Researcher: The target is stage III sporulation protein D from Oscillospiraceae: MKERAVRLGEYIAEHGATVRSTARVFGISKSTVHKDISARLPAVQPALYEEVKAIIEKNKQERHIRGGMATKRKYAAQRQREQGR

The starting nanobody, numbered sequentially along its chain, is: QVQLVESGGGLVQAGGSLRLSCAASGFTVSSYNMYWYRQAPGKEREWVAAIRKSGGSTRYADSVKGRFTISRDNAKNTVYLQMNSLKPEDTAVYYCNVWIRGSSGRYESYWGQGTQVTVSA

Here is the predicted structure of the unmutated complex.
């Protein structure tokens, strides 16, 4: 069984997820997710940590919430939206 | 056994391009996240790019974003790094990397021997 920090990290990397939405999905607090990602994940799988760090920073900069592709509509607004990311 | 073999390095002028290859054996590249790292003389090894197992989404260090592209060819079990608009600061040994969960449950890292990239002014 994978350690929780790795499971959280893989979820974030796969979905481009926020810390808040990840906490909701896993049924744990945001502070627990932060602790696992910032302290434990670099010790267990540093390369995954680098991916996750980049995603979290991108999400903070976008202000807008995420769900990514699932929001469907506006894939026609393609390049402008990705550029803002 | 897990093995990674990088190739494609060389000497190139600033502004030029190179494509690096990482041929993998002992595992299937599409089943694992794959990474490129680099190490310049006297510096610590640094992460450059990642390609994820699922969906193949990619991530890049800020210093290379927009210039480098990671990709893979599952049929050849090979990962690539296309490097464009090369700068002298990109001079380094480039390494392919994978983390595989061992029987103990811990992730173990595997590295290739590296390929030298030298960018002249």
């Amino acid at each position: 069984m994978k350690e929780r920090a790795v499971r959280l990290g893989e979820y974030i990397a796969e979905h481009g997820a926020t810390v808040r939405s990840t906490a909701r999905v896993f049924g744990i607090s945001k502070s627990t997710v932060h602790k696992d990602i910032s302290a434990r994940l670099p010790a267990v799988q540093p390369a995954l940590y680098e991916e996750v760090k980049a995603i979290i920073e991108k999400n903070k900069q976008e202000r807008h919430i995420r769900g990514g592709m699932a929001t469907k509509r506006k894939y026609a607004a393609q390049r402008q939206r990705e550029q803002g990311r | 056994q897990v093995q990674l073999v990088e190739s494609g390095g060389g000497l190139v002028q600033a502004g030029g391009s190179l494509r690096l290859s990482c041929a993998a054996s002992g595992f299937t590249v599409s089943s694992y996240n794959m990474y490129w790292y680099r190490q310049a003389p006297g510096k610590e090894r640094e992460w450059v790019a990642a390609i994820r197992k699922s969906g193949g989404s990619t991530r890049y260090a800020d210093s290379v974003k927009g210039r480098f592209t990671i990709s893979r060819d599952n049929a050849k079990n090979t990962v690539y790094l296309q490097m464009n608009s090369l700068k002298p600061e990109d001079t380094a040994v480039y390494y392919c990397n994978v983390w595989i969960r061992g029987s103990s449950g811990r992730y173990e890292s595997y590295w290739g021997q590296g390929t030298q990239v030298t960018v002249s002014a």

Modeller: Every structure and binding verdict here comes from prediction, not measurement.

Researcher: Binder Arg52, in CDR2, rests against target Ala13 and forms a salt bridge with target Glu51. Give me a call on R52L: keep, cut, or indifferent?

Modeller: Cut; predicted binding worsens, and no reliable pose emerges. Leucine cannot pair with a carboxylate, so the lost salt bridge is a likely cause.

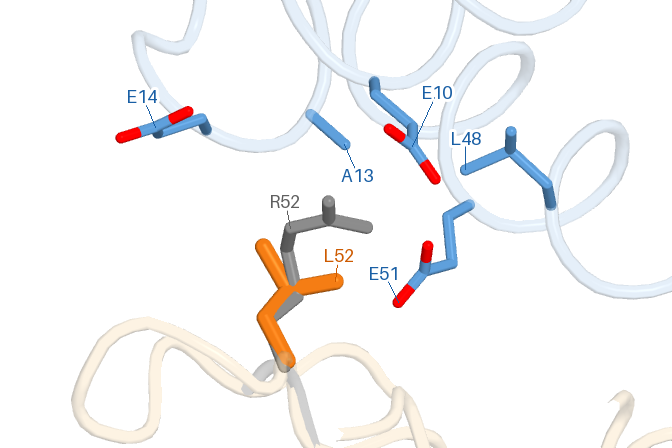
R52L is overlaid on the earlier pose, old side chain gray and new orange, with target residues including Ala13 and Glu51 in blue. These views use one predicted model apiece and draw its polar contacts as dashes; the discussion ignores those that don't recur across predictions.

Researcher: Binder Tyr35 in CDR1 contacts target Ala47 and Glu51, while binder Tyr107 in CDR3 contacts target Val6 and Gln45. Relative to the best design so far, would Y35F+Y107W raise or lower binding?

Modeller: Lower it, the prediction says, with the binder's placement uncertain. Either the missing hydroxyl or the larger ring could be responsible.

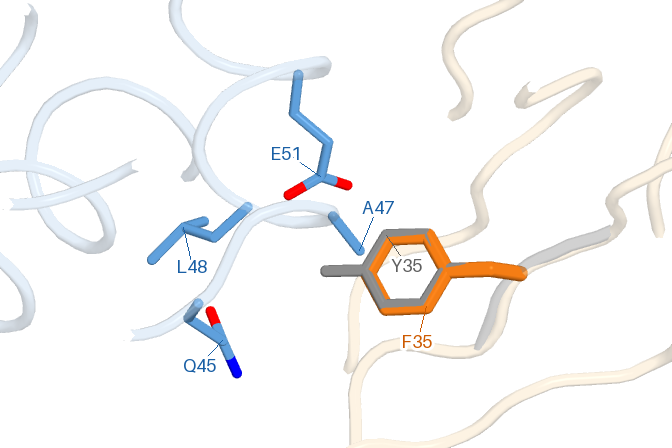
Y35F is overlaid on the earlier pose near target Ala47 and Glu51.

Researcher: Binder Ser57 in CDR2 has no steady partner. Binder Arg101 in CDR3 lies against target Met1 and Lys2, hydrogen-bonding to the Met1 backbone. Is S57W+R101F an upgrade?

Modeller: No, a predicted downgrade, without a dependable pose. Phenylalanine's side chain cannot donate that hydrogen bond, though tryptophan's bulk may also matter.

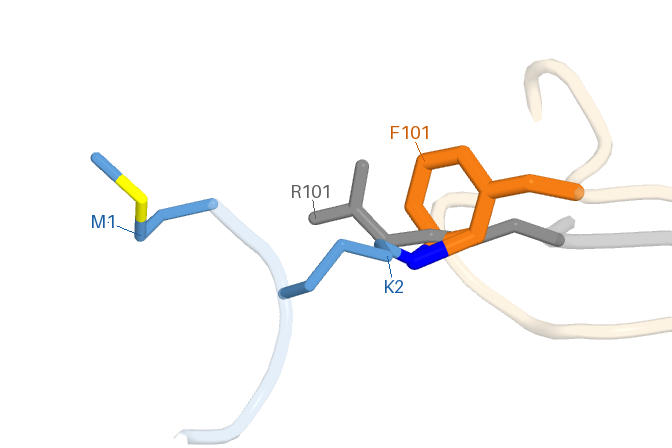
R101F is shown with target Met1 and Lys2.

Researcher: Y35E alone replaces the ring lying against target Ala47 and Glu51. Keep, cut, or indifferent?

Modeller: Cut; modelled binding weakens. The new contacts are unresolved, but a carboxylate beside target Glu51 would probably be repelled.

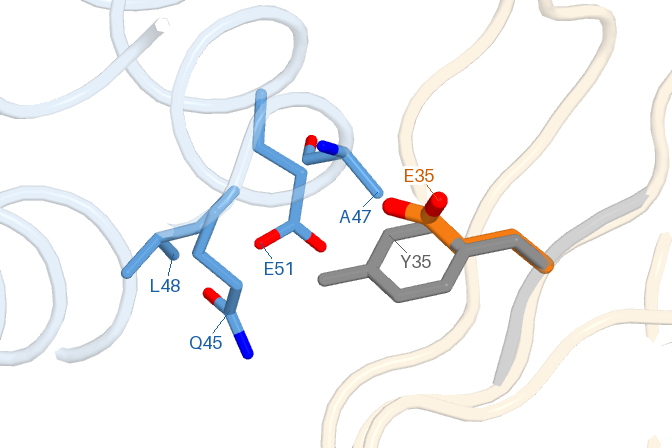
Y35E is superimposed on the earlier pose beside target Ala47 and Glu51.

Researcher: Y35S+S54V changes that same tyrosine and binder Ser54, a CDR2 residue that grazes target Glu14. Would binding rise or fall?

Modeller: It is expected to fall, and no clear pose forms. Serine may leave a gap, or valine may strain the loop; this step cannot separate them.

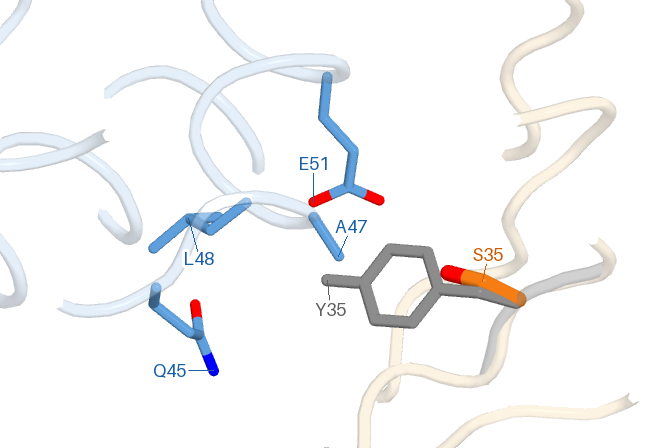
Y35S is overlaid on the earlier pose near target Ala47 and Glu51.

Researcher: Y35V+R52H replaces both the tyrosine against target Glu51 and the arginine that bridges to it. Is that an upgrade?

Modeller: No, a computed downgrade, with no trustworthy placement. Histidine is shorter and mostly neutral, so it probably loses the salt bridge, while valine's share is unknown.

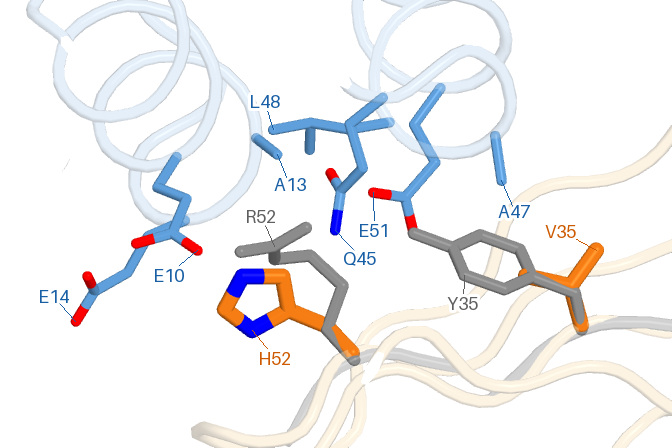
Y35V+R52H is laid onto the earlier pose by target Ala13, Ala47 and Glu51.

Researcher: R52Q+R59Y changes the bridging arginine and binder Arg59, which leans on target Ile55 from CDR2. What is your call?

Modeller: Cut; predicted binding drops and the pose is uncertain. Removing two positive charges plausibly suits this acidic patch poorly, though neither change is isolated.

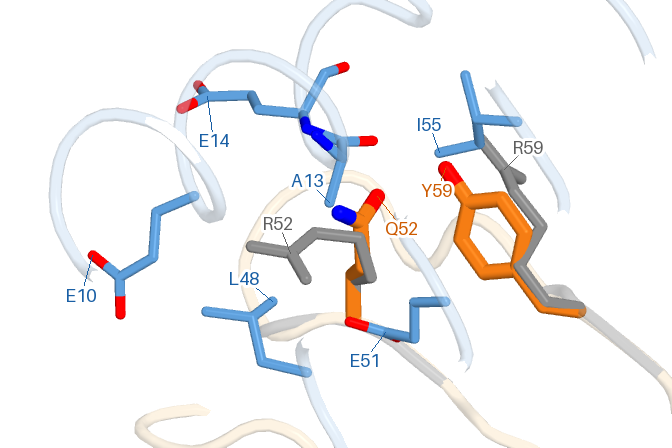
R52Q+R59Y is overlaid on the earlier pose near target Ala13, Glu51 and Ile55.

Researcher: Binder Trp99 in CDR3 covers target Gln45 and Pro46. Would R59Y+W99M, which also replaces the arginine on target Ile55, raise or lower binding?

Modeller: Lower it, by prediction, leaving no credible pose. Flat rings often fit well against proline, and flexible methionine may be a poor substitute. The new tyrosine could also contribute.

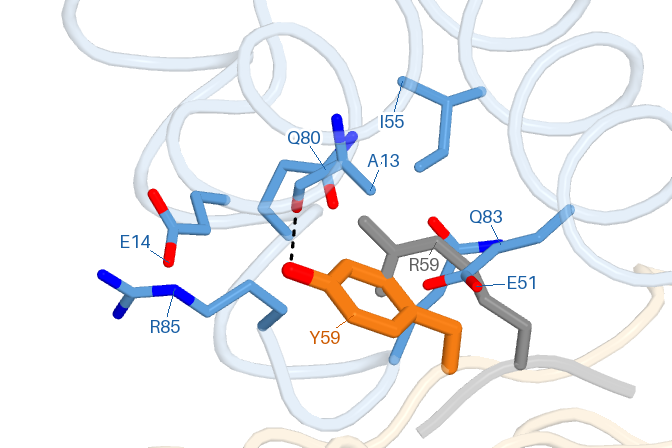
R59Y is shown with target residues including Ala13, Glu51 and Ile55.

Researcher: R52N+Y107P replaces the arginine paired with target Glu51 and the ring on target Val6 and Gln45. An upgrade?

Modeller: No, a modelled downgrade, with contacts unresolved. Asparagine lacks arginine's charge and reach, while proline removes the aromatic surface and constrains the backbone. Either could hurt.

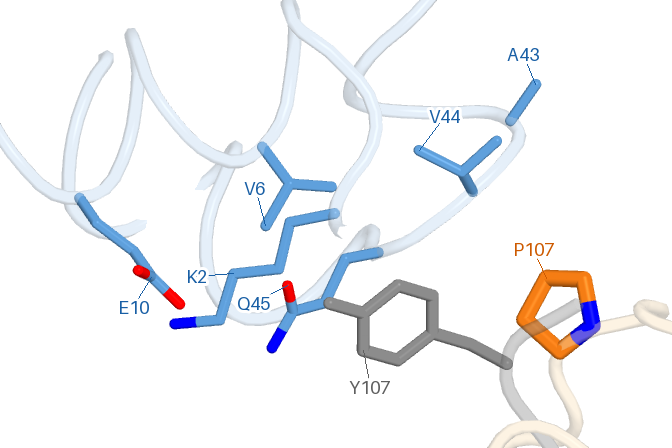
Y107P appears near target Val6 and Gln45.

Researcher: Take Y107W alone, at that contact with target Val6 and Gln45. Keep, cut, or indifferent?

Modeller: Cut; computed binding worsens and the binder has no convincing placement. Being aromatic is apparently not enough here, so tyrosine's size or hydroxyl may matter.

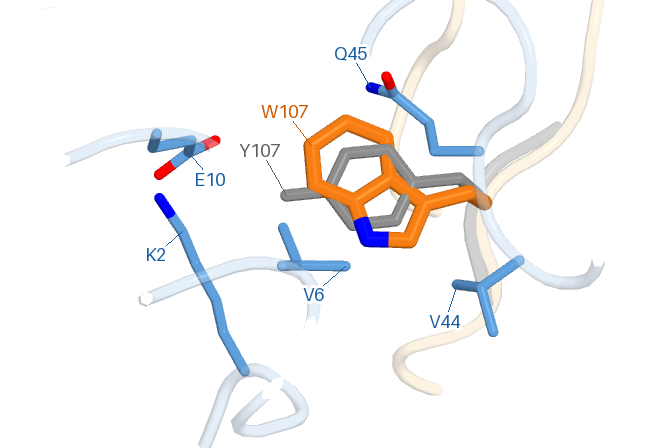
Y107W appears near target Val6, Val44 and Gln45.

Researcher: Binder Ala50 in CDR2 sits against target Glu51, as binder Tyr35 does. Which way would Y35V+A50N move binding?

Modeller: Down, in the prediction, with no settled pose. Asparagine may crowd a space that suits alanine, but valine's effect is mixed in.

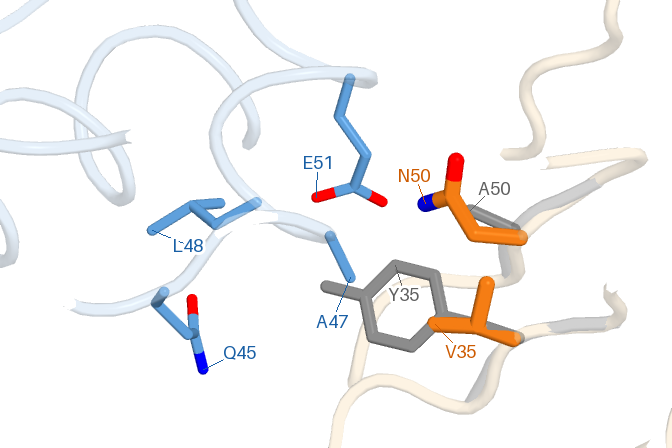
Y35V+A50N is superimposed on the earlier pose beside target Ala47 and Glu51.

Researcher: S57L replaces the CDR2 serine that lacks a steady target contact. Is it an upgrade?

Modeller: Yes, a predicted upgrade, making this the best design so far. Leucine just brushes target Ala13 and Glu14. Its longer side chain may bury a little more surface, though such light contact explains the gain only partly.

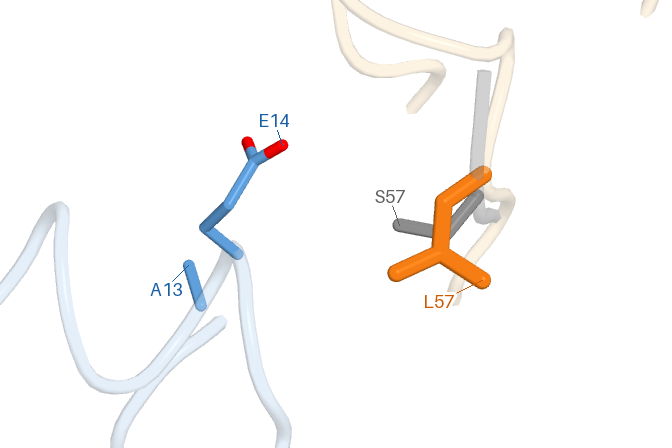
S57L is shown with target Ala13 and Glu14.

Researcher: With S57L carried forward, W99F+Y107P changes the tryptophan on target Gln45 and Pro46 and the tyrosine on target Val6 and Gln45. Your call?

Modeller: Cut; predicted binding is far worse, with no reliable pose. Shrinking one aromatic side chain and removing the other probably strips away much of the CDR3 packing.

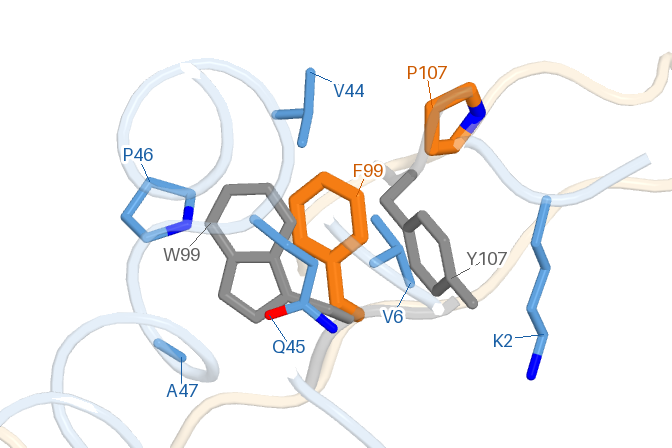
W99F+Y107P is overlaid on the earlier pose near target Val6, Gln45 and Pro46.

Researcher: Binder Asn97, at the base of CDR3, only skims target Ala47. Against the best design so far, would N97L raise or lower binding?

Modeller: Lower it sharply, as modelled, and the placement becomes uncertain. That faint contact does not explain so large a loss. Asparagine may instead help shape the loop.

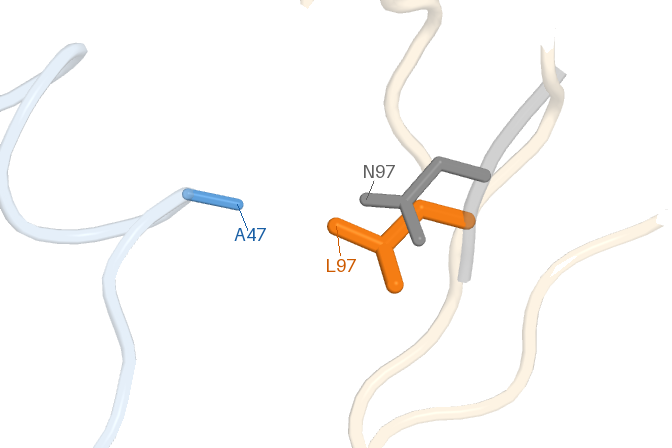
N97L is shown beside target Ala47.

Researcher: Binder Tyr35 now hydrogen-bonds to target Glu51 besides resting on it and Ala47, and binder Ser54 still grazes target Glu14. Is Y35N+S54G an upgrade?

Modeller: Yes, a large predicted upgrade, and both changes join the best design so far. Binder Asn35 scarcely reaches target Ala47, and binder Gly54 has no steady contact, so their contacts do not explain it. A compact amide might let neighbours settle closer, or glycine might ease the CDR2 turn, but neither can be credited alone.

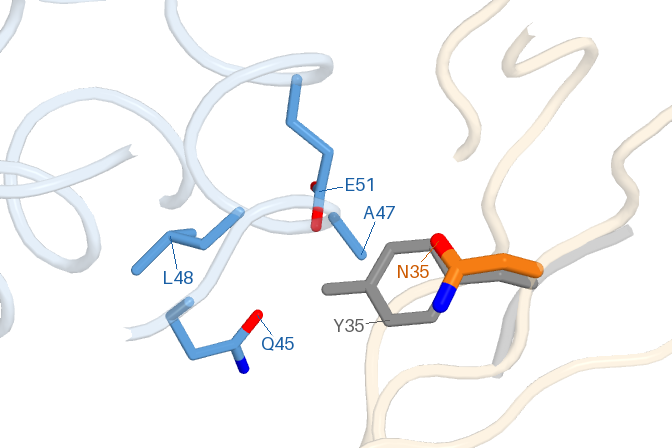
Y35N is shown near target Ala47 and Glu51.

Researcher: On that design, binder Asn33 in CDR1 lightly touches target Glu51, and binder Tyr107 still meets target Val6 and Gln45. N33S+Y107F: keep, cut, or indifferent?

Modeller: Cut; computed binding falls steeply, without a clear pose. Both changes look conservative, which suggests that the amide, the tyrosine hydroxyl or both matter more than the contacts reveal.

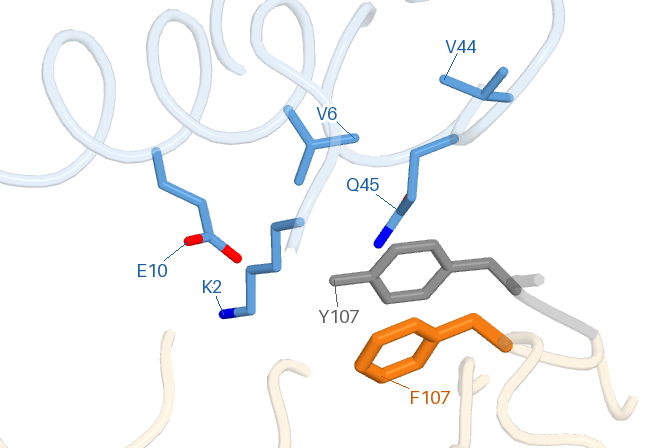
Y107F is laid onto the earlier pose by target Val6 and Gln45.

Researcher: Binder Asn97 skims target Ala47, while binder Arg101 hydrogen-bonds to the target's Met1 backbone and lies along its Lys2. Would N97D+R101N raise or lower binding?

Modeller: It is expected to lower it greatly, and the new contacts are unresolved. Asparagine may be too short to reach that backbone, and aspartate may put a charge somewhere poorly solvated.

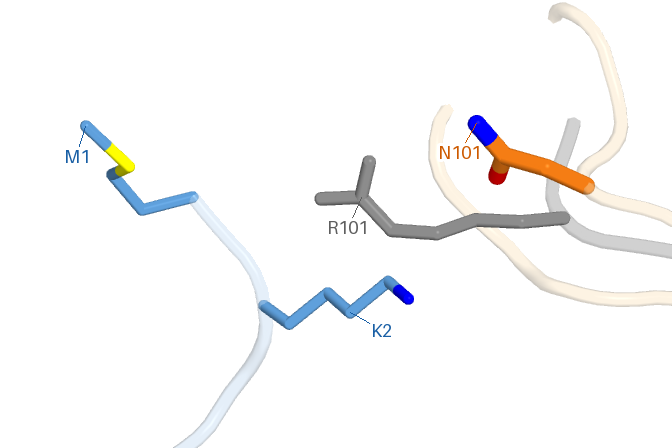
R101N is overlaid on the earlier pose beside target Met1 and Lys2.

Researcher: Binder Leu57 brushes target Ala13 and Glu14. Binder Arg59 now hydrogen-bonds to the target's Ala13 backbone and rests on its Glu51 and Ile55. Is L57K+R59N an upgrade?

Modeller: Yes, a predicted upgrade, and both changes are kept. Binder Lys57 hydrogen-bonds to the target's Ala13 backbone and lies against its Glu14. Binder Asn59 retains the arginine's contacts and adds a hydrogen bond to target Glu51. The richer polar network probably helps, with lysine replacing the positive charge that was removed.

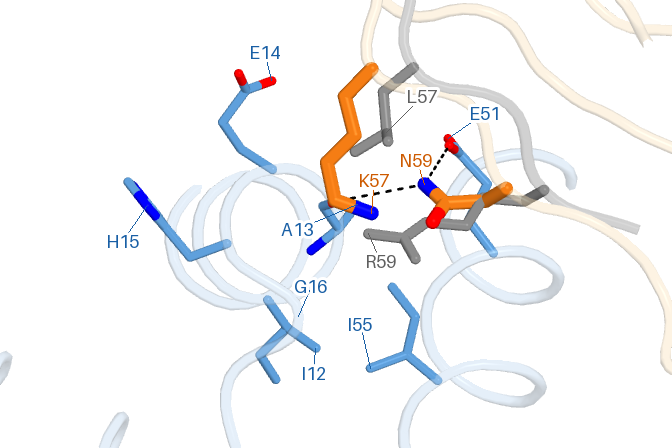
L57K+R59N is shown with target Ala13, Glu14, Glu51 and Ile55.

Researcher: Which design is best overall?

Modeller: The one carrying Y35N+S54G+S57K+R59N relative to the start. It has a confidently modelled interface and is predicted to bind far better than the starting nanobody: QVQLVESGGGLVQAGGSLRLSCAASGFTVSSYNMNWYRQAPGKEREWVAAIRKGGGKTNYADSVKGRFTISRDNAKNTVYLQMNSLKPEDTAVYYCNVWIRGSSGRYESYWGQGTQVTVSA

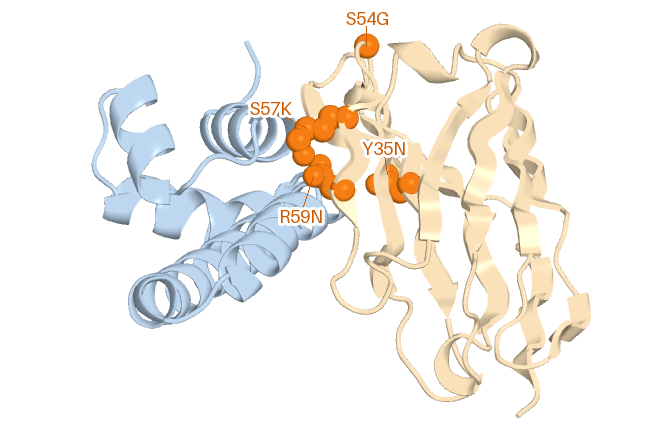
The final complex shows the target in pale blue and the binder in pale orange, with side chains that differ from the start as orange spheres.

Researcher: What does this target want from a binder?

Modeller: The predictions favor positive charges and hydrogen-bond donors in CDR2, facing target Ala13, Glu14 and Glu51. Binder Arg52 ends up forming salt bridges with both glutamates, supported by Lys57 and Asn59. Asparagine at binder position 35 and glycine at 54 are favored as a pair.

Aromatic residues provide much of the packing: binder Trp99 on target Gln45 and Pro46, and binder Tyr107 on target Val6 and Gln45. The binder's framework residues Tyr37 and Trp47, never varied, together cover target Ala47, Glu50, Glu51 and Ala54. The binder also keeps the small Ala50 against target Glu51 and the long Arg101 along target Lys2.

On the binder, the predictions argue against losing Arg52, placing an acid at 35, enlarging Tyr107 to tryptophan or putting leucine at 97. Changes to Asn33, Ala50, Trp99 and Arg101 fare poorly too, but they appear only in combinations, so the case for keeping each is less certain.